Client: The target is large ribosomal subunit protein uL11 from Desulfatibacillum aliphaticivorans.

Target sequence: MAKKVLAMVKLQVQAGKANPSPPIGPALGQHGVNIMEFCKAFNARTADQEGMVIPVVLTVYQDRSFSFITKTPPASVLILKAAKLAKGSSDPKKIKVGKITKAQVEDIANLKMVDLNAKDMAGASKIIAGTARSMGIEVV

Starting minibinder: SDDAPYLGWTIAELLDEMMDVPPAPDEDSEEDMEQLLRIMRRMFRVAKRKLRNGEPMSPELLEKVEITYNMYLYIREQLRERRRRRGQ

Backbone model:
């Protein structure tokens, strides 16, 4: 279960655009980490978040393997991405600017609310739907 | 108590807060290391409560808690070593 950590590395990486150039290559290379393996894993994990800079904490283990945690984007950002919009409404009550589906709401809720059970998922979905409506985005 | 600021926080909120603390070992950051340890201890307390109460945790959440536990052991040892050098 517990692995011995050699180093912790904090990075800020554009979603889907990790590559071996600085700052990633030098930051990981000094610890013997497979730089391309990280880039591929990070890019796959963040493919849906293009345009965002993602905070990463990478943990290097004694056997030169690694793991990493990414900070999830705010719900408002995820909602805008799902609706394919750059901005919400300046007057959400009067001006509707987009739509998202119930399935998209559930996907966002699952991403933001990793503490799941059936009641928490239903409540989480209502929170995400409420946030979307407050931005002028309809839930269909 | 040590984790009073985080009462009622979910594990997801605690993970996000942990990400906002500056990197520990390469800074003038004994205070930052202590802050990280506080957040992590609260996270483990919440996880323990969920297990005791039979509340489910997703595989993704369990993995993040496990990674955080490995980081916790590392930071704790770094903090102990730094304090030992100052006592010399």
């Amino acid at each position: 279960m517990a692995k011995k950590v050699l180093a912790m590395v904090k990075l800020q990486v554009q979603a889907g655009k990790a590559n071996p150039s600085p700052p990633i290559g030098p930051a990981l290379g000094q610890h013997g980490v497979n730089i391309m393996e990280f880039c591929k894993a990070f890019n796959a994990r963040t493919a849906d978040q293009e345009g965002m800079v993602i905070p990463v904490v990478l943990t290097v283990y004694q056997d030169r393997s690694f793991s990493f945690i990414t900070k999830t984007p705010p719900a408002s950002v995820l909602i805008l991405k799902a609706a394919k919009l750059a901005k919400g409404s300046s007057d959400p009550k009067k001006i509707k600017v987009g739509k998202i589906t119930k399935a998209q709401v559930e996907d966002i809720a699952n991403l933001k609310m990793v503490d799941l059970n059936a009641k928490d998922m239903a409540g989480a979905s209502k929170i995400i739907a409420g946030t979307a409506r407050s931005m002028g985005i309809e839930v269909v | 108590s040590d984790d009073a600021p985080y009462l009622g926080w979910t594990i997801a909120e605690l993970l996000d807060e942990m990400m906002d603390v500056p990197p520990a070992p390469d800074e003038d950051s004994e205070e930052d290391m202590e802050q990280l340890l506080r957040i992590m201890r609260r996270m483990f307390r919440v996880a323990k409560r969920k297990l005791r109460n039979g509340e489910p945790m997703s595989p993704e959440l369990l993995e993040k808690v496990e990674i955080t536990y490995n980081m916790y052991l590392y930071i704790r040892e770094q903090l102990r070593e730094r304090r030992r050098r100052r006592g010399q």

Consultant: Every structure and binding outcome here comes from prediction rather than measurement.

Client: The first binder mutant is Leu7→Ala + Pro23→Phe + Leu61→Arg + Tyr74→His. On the target, Pro23 touches Lys10, Leu61 meets Val114 and Asp115, and Tyr74 lies along Val5 through Met8; Leu7 has no steady partner. By your best estimate, does this strengthen, weaken or preserve binding?

Consultant: Strengthens, by this estimate, so it becomes the parent. Arg61 forms a salt bridge with target Asp115 and a hydrogen bond to the Val114 backbone. Phe23 rests on target Met8, and His74 keeps Val5 and Met8. The charge pairing may help, though no swap is isolated.

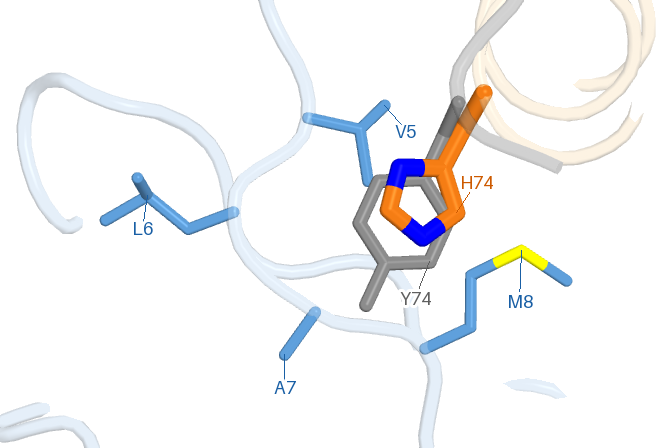
Tyr74→His beside target Val5 through Met8, with the old side chain gray, the new one orange and target residues blue. Here and below, any dashes link polar atoms that lie close in one sampled model; the text follows the consensus of the predictions, so the two can differ.

Client: Would you expect Pro22→Gln + Asn70→Tyr + His74→Leu + Ile75→Phe to help engagement? Pro22 grazes target Lys10, Asn70 hydrogen-bonds to the target's Lys3 backbone, and His74 and Ile75 share target Met8.

Consultant: No, it should hinder engagement severely, and the parent stays. No reliable bound arrangement emerges, so there are no new contacts to read. Larger rings at 70 and 75 might crowd the interface, but that is conjecture.

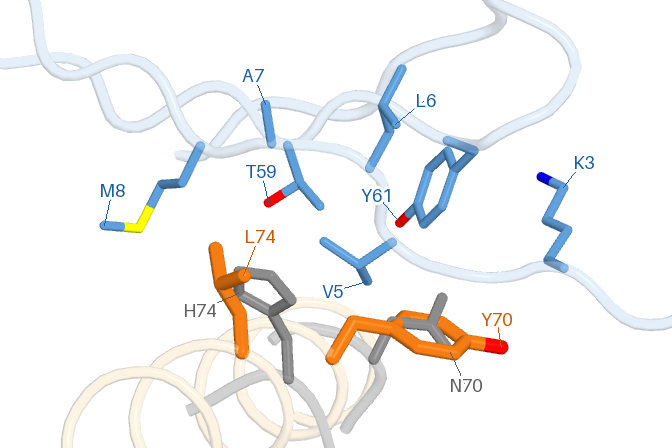
Asn70→Tyr + His74→Leu near target Lys3, Val5, Met8 and Tyr61.

Client: With Pro22→Leu + Glu27→Trp + Arg38→Met + Asn53→Arg, does the binder become less sticky? Of the old residues, only Pro22 reaches the target, brushing Lys10.

Consultant: No, it is predicted to be stickier, and becomes the parent. Leu22 makes a backbone hydrogen bond with target Lys10 and sits against Val57, while Trp27 skims Lys10. Binder Phe23 shifts from target Met8 onto Leu11, Pro55 and Val56. Unlike proline, leucine has a backbone NH and allows more freedom, which may help this segment settle onto the target's strands.

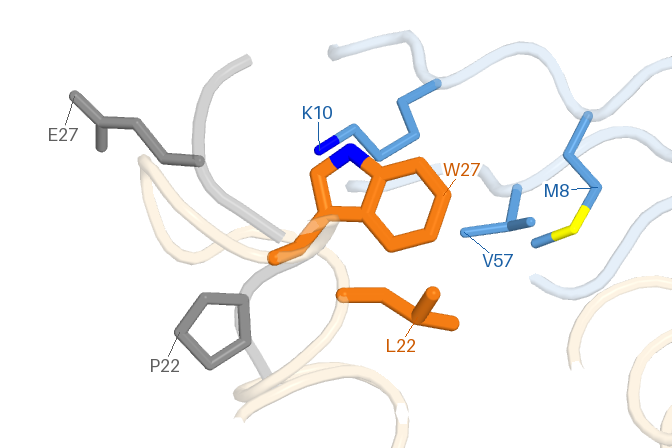
Pro22→Leu + Glu27→Trp near target Met8, Lys10 and Val57.

Client: What is your estimate for Met19→Phe + Ile67→Glu + Asn70→Met + Met71→Leu? On the target, Met19 touches Val57, Ile69 and Lys71; Ile67 touches Ser67 and Ile69; Asn70 hydrogen-bonds to Lys3 and Tyr61; and Met71 covers Met8, Val57 and Thr59.

Consultant: Binding weakens, by this estimate, so the parent stands. Phe19 adds target Pro55 and Thr70, but Met70 loses the hydrogen bonds and Leu71 leaves target Thr59. Glu67 puts a charge against the target's nonpolar Ile69. Those costs plausibly outweigh the extra packing.

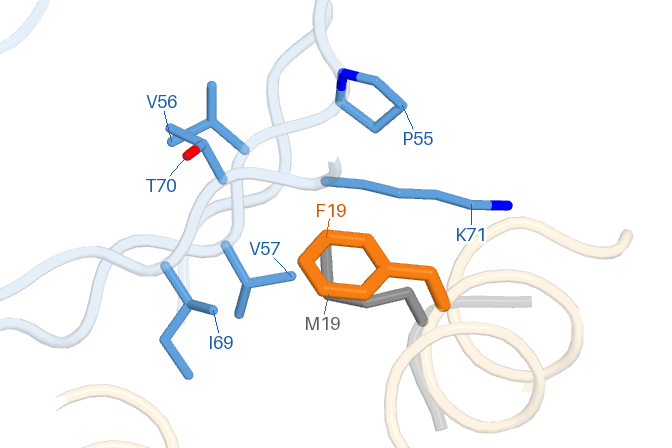
Met19→Phe among target Pro55, Val57, Ile69 and Lys71.

Client: Should Leu22→Ile + Arg61→Glu + Ile67→Asn + Asn70→Pro help? Leu22 bonds to target Lys10 and Arg61 to target Val114, while Ile67 and Asn70 hold the contacts just described.

Consultant: No, it should hinder engagement greatly, and is dropped. Ile22 keeps the backbone bond, but Glu61 merely leans on target Val114, Asn67 leaves target Ser67, and Pro70 retains only target Tyr61. Proline probably strains the binder's third helix, and glutamate may suit the area around target Asp115 poorly.

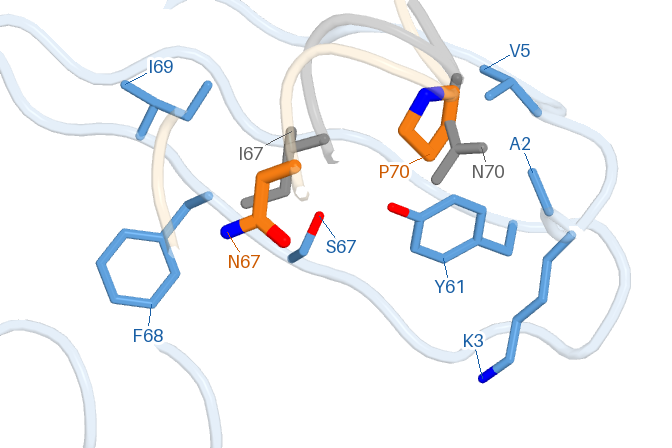
Asn70→Pro + Ile67→Asn near target Lys3, Tyr61, Ser67 and Ile69.

Client: Is the binder less sticky with Leu62→Ala + Lys64→Glu + His74→Tyr + Arg82→Ala? Lys64 touches target Ile69; His74 bonds to the target's Val5 backbone and touches Met8. The others lack steady contacts.

Consultant: No, it is modelled as about equally sticky, and the parent stays. Glu64 still meets target Ile69, and Tyr74 covers target Val5 and Met8 without the hydrogen bond. Either ring seems adequate there.

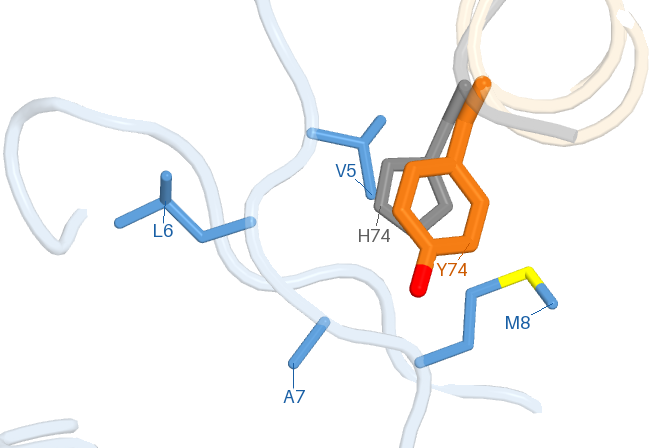
His74→Tyr alongside target Val5, Leu6, Ala7 and Met8.

Client: Does Asp16→Arg + Asn70→Trp + Met71→Trp + Leu73→Phe strengthen, weaken or preserve binding? On the target, Asp16 pairs with Lys71, Asn70 bonds to Lys3 and Tyr61, Met71 covers Met8, Val57 and Thr59, and Leu73 brushes Ala2.

Consultant: Weakens it sharply, by this estimate, so none carries forward. Arg16 loses the salt bridge, and Phe73 has no stable partner. Both tryptophans contact the target, with Trp71 bonding to its Thr59, but Asn70's hydrogen bonds are gone. Reversing a charge near a lysine and adding so much bulk are both plausible costs.

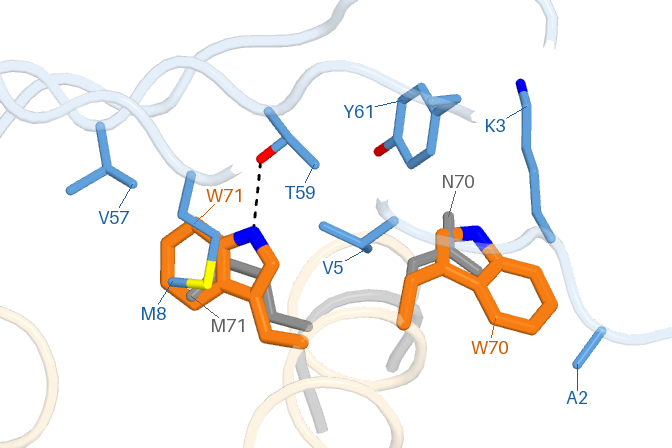
Met71→Trp + Asn70→Trp facing target Lys3, Met8, Thr59 and Tyr61.

Client: Would Trp27→Glu + Asp28→Leu + Met38→Arg + Arg61→Leu help engagement? Trp27 skims target Lys10 and Arg61 bonds to the target's Val114 backbone; the others make no lasting contact.

Consultant: No, predicted engagement seems unaffected, and the parent remains. Leu61 rests on target Asp115, while binder Pro25 and Asp26 gain backbone bonds to target Lys10. These may compensate, or Arg61 may matter less than its earlier salt bridge suggests.

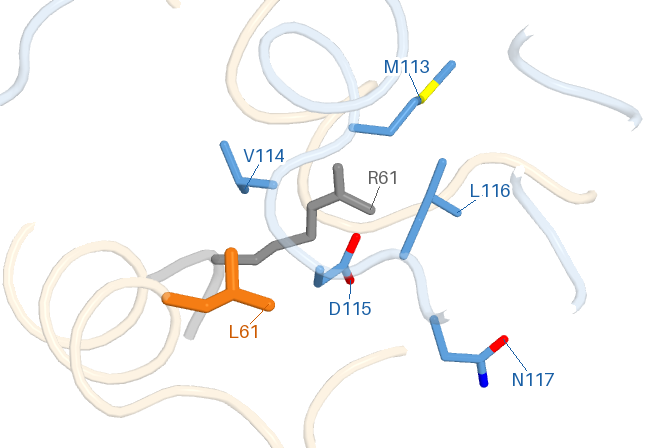
Arg61→Leu by the target stretch from Met113 to Asn117.

Client: Does Lys48→Arg + Pro59→Ala + Lys64→Glu + Arg82→Ala reduce stickiness? Only Lys64 has a steady partner, target Ile69.

Consultant: No, computed stickiness is about equal, so the parent is kept. Glu64 only grazes target Ile69 and the rest stay out of contact, suggesting that binder position 64 contributes little.

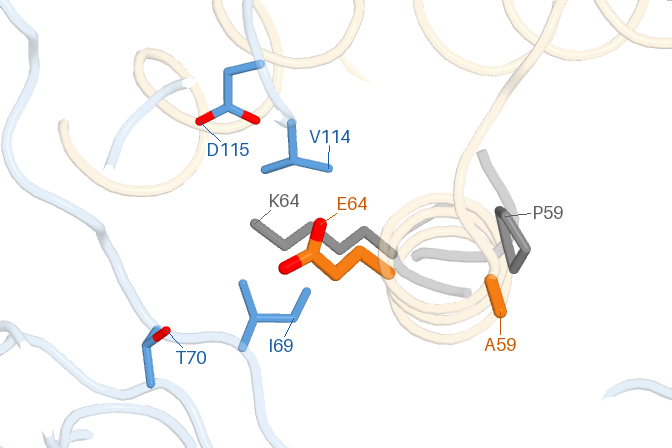
Lys64→Glu + Pro59→Ala with target Ile69, Thr70, Val114 and Asp115.

Client: How do you estimate Phe23→Trp + Arg53→Asn + Leu62→Met + Arg82→Ala affects binding? Only Phe23 engages the target, across Lys10, Leu11 and Pro55 through Val57.

Consultant: Preserves it, by this estimate, leaving the parent in place. Trp23 gains a backbone bond to target Lys10 and reaches Gln12, but gives up Val56 and Val57. That looks like an even trade.

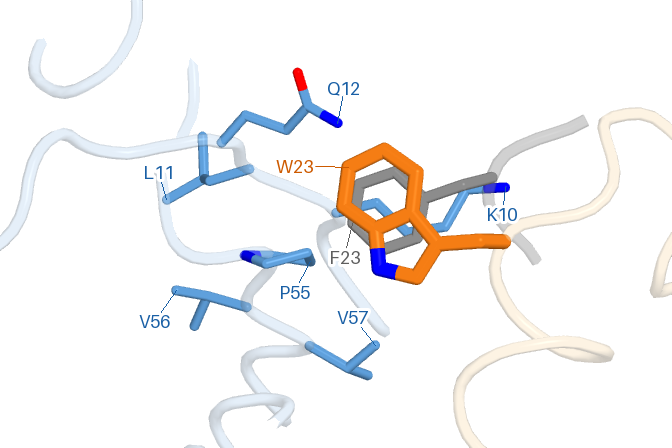
Phe23→Trp near target Lys10, Leu11, Gln12 and Pro55.

Client: Would you expect help from Phe23→Met + Trp27→Gln + Glu60→Asp + Met71→Val? Phe23 covers that same patch, Trp27 skims target Lys10, Glu60 touches target Val114, and Met71 spans target Met8, Val57 and Thr59.

Consultant: No, engagement should be much the same, and the parent stays. On the target, Met23 touches Lys10, Gln12 and Pro55, Gln27 meets Lys10, and Val71 keeps only Met8. Asp60 loses contact. Binder positions 23 and 71 apparently accept some other nonpolar shapes.

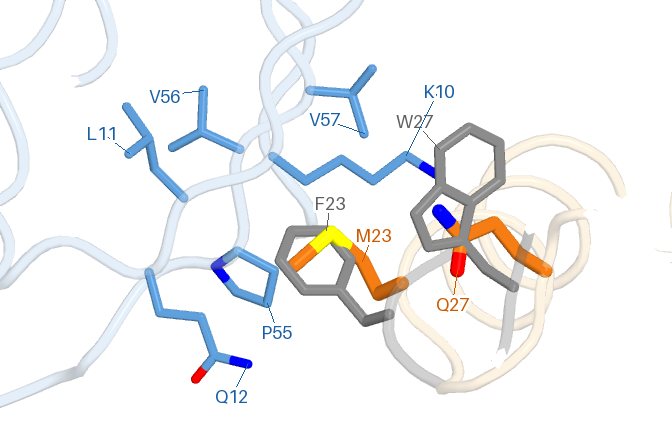
Phe23→Met + Trp27→Gln near target Lys10, Gln12 and Pro55.

Client: With Met19→Gln + Leu22→Tyr + Lys64→Arg + Ile75→Met, is it less sticky? Met19 and Leu22 share target Val57, Met19 and Lys64 share target Ile69, and Ile75 touches target Met8.

Consultant: Yes, far less sticky in the prediction, so it is discarded. There is no trustworthy complex to inspect. Polar glutamine may be a poor match for the valine and isoleucine under binder position 19, and tyrosine may be too large at 22.

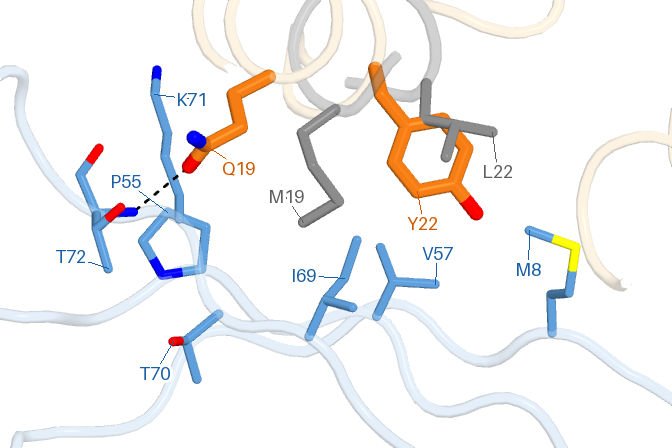
Met19→Gln + Leu22→Tyr with target Met8, Val57, Ile69 and Lys71.

Client: What is your best estimate for Lys50→Met + Pro59→Ala + Lys64→Glu + Met71→Ile? Lys50 and Pro59 lack steady partners here; Lys64 touches target Ile69, and Met71 target Met8, Val57 and Thr59.

Consultant: Binding is preserved, by this estimate, and the parent is unchanged. Ile71 keeps target Met8 and Thr59, Glu64 brushes target Ile69, and Met50 and Ala59 remain unengaged. A branched nonpolar side chain again seems sufficient at 71.

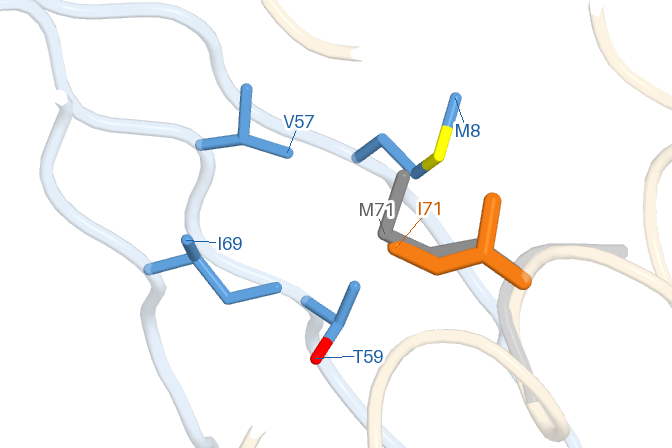
Met71→Ile facing target Met8, Val57, Thr59 and Ile69.

Client: Should Thr10→Gln + Trp27→Gln + Glu60→His + Asn70→Phe help? On the target, Thr10 grazes Asn117, Trp27 grazes Lys10, Glu60 touches Val114, and Asn70 bonds to Lys3 and Tyr61.

Consultant: No, modelled engagement seems unaffected, so the parent holds. Phe70 lies against the same partners without hydrogen bonds. Gln27 bonds to target Lys10, His60 keeps target Val114, and Gln10 has no steady contact. Asn70 therefore looks replaceable, at least alongside these swaps.

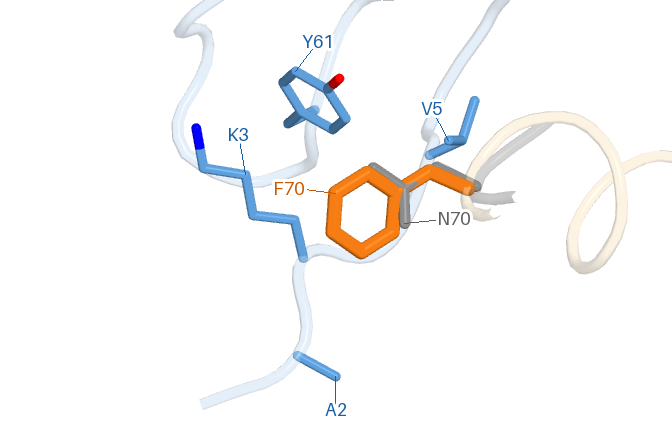
Asn70→Phe beside target Ala2, Lys3, Val5 and Tyr61.

Client: Does Leu22→Gln + Ala24→Tyr + Arg61→Leu + Leu73→Trp make it less sticky? Leu22 holds target Lys10 and Val57, and Arg61 bonds to target Val114. Ala24 and Leu73 brush target Lys10 and Ala2, respectively.

Consultant: Yes, it is expected to be less sticky, and is set aside. Gln22 keeps the backbone bond but loses target Val57, and Leu61 moves to target Leu116. Tyr24 loses touch, while Trp73 still only brushes the target. Since Leu61 is tolerated in an earlier mutant, the polar swap at 22 is a reasonable suspect, though unproven.

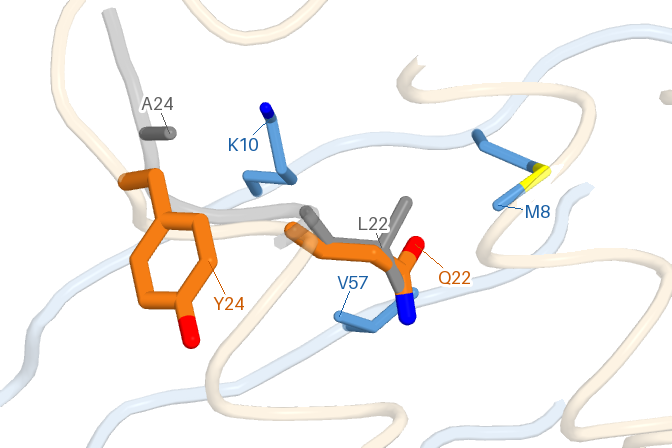
Leu22→Gln + Ala24→Tyr near target Met8, Lys10 and Val57.

Client: Would Phe23→His + Met38→Arg + Glu60→Arg + His74→Tyr strengthen, weaken or preserve binding? Phe23 covers the patch around target Pro55, Glu60 touches target Val114, and His74 holds target Val5 and Met8. Met38 has no partner.

Consultant: Preserves it, by this estimate; the parent stays. His23 covers less but bonds to the target's Val56 backbone, perhaps compensating. Tyr74 keeps the packing, and Arg60 approaches target Arg45 with no evident net penalty from the like charges.

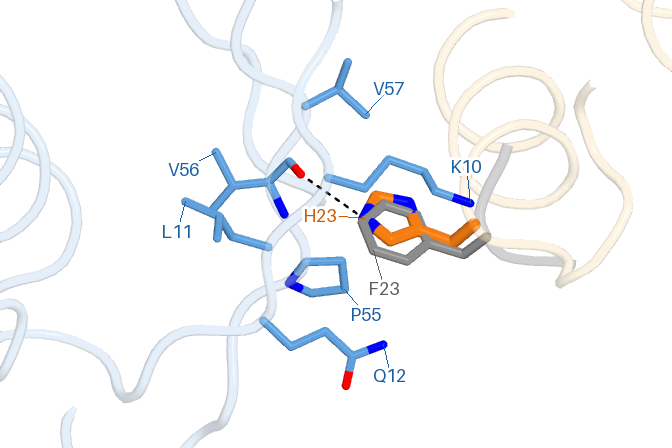
Phe23→His near target Lys10, Pro55, Val56 and Val57.

Client: Would you expect Asp32→Gly + Lys48→Arg + Lys50→Met + Pro59→Ala to help? None of these residues steadily contacts the target in the parent.

Consultant: Yes, it should help slightly, and it becomes the parent. Only Met50 gains a partner, target Asp115, while binder Met19 adds target Thr70. The contacts hardly explain the gain, as every swap except Asp32→Gly also appears in a neutral mutant.

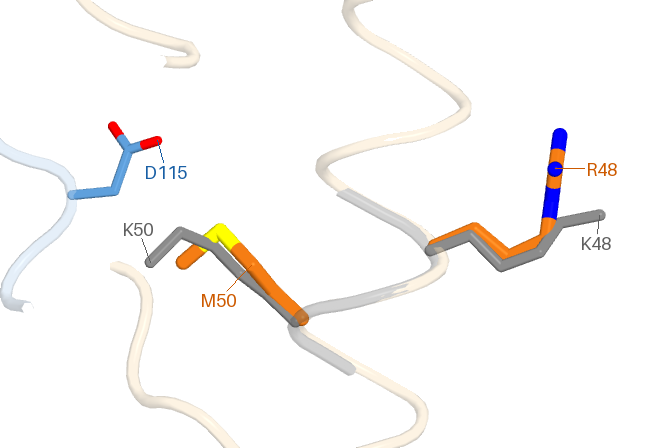
Lys50→Met + Lys48→Arg with target Asp115, the old binder overlaid on the new pose.

Client: Which design comes out best overall?

Consultant: That latest parent is predicted to bind far better than the start, with moderate confidence in its interface. It combines the swaps of the first, third and last mutants.

Final sequence: SDDAPYAGWTIAELLDEMMDVLFAPDWDSEEGMEQLLMIMRRMFRVARRMLRRGEPMSAERLEKVEITYNMYLHIREQLRERRRRRGQ

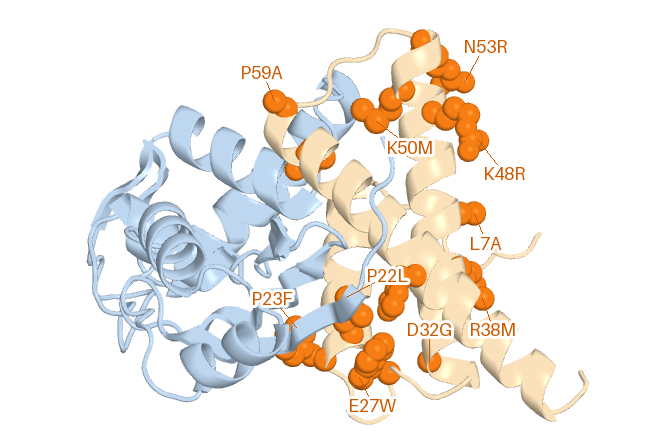
The whole final complex, with the target pale blue, the binder pale orange and side chains that differ from the start as orange spheres.

Client: What does this target want from a binder?

Consultant: The predictions favor nonpolar cover over target Met8, Val57 and Ile69, supplied by binder Met19, Leu22, Phe23, Ile67, Met71 and Ile75. Binder position 23 also accepts Trp, Met or His, 71 accepts Val or Ile, and 74 takes His or Tyr.

Around that core, they favor binder Asp16 and Asp20 against target Lys71, and a backbone bond from position 22 to target Lys10. Binder Asn70 suits target Lys3 and Tyr61, and Arg61 suits the target's Asp115 loop, although Phe70 and Leu61 can be tolerated.

They disfavor mutants with polar side chains at binder positions 19, 22 or 67, reversed charges at 16 or 61, proline at 70, paired tryptophans at 70 and 71, or a replacement for Ile75. Because the swaps come in groups, each of these preferences remains an inference.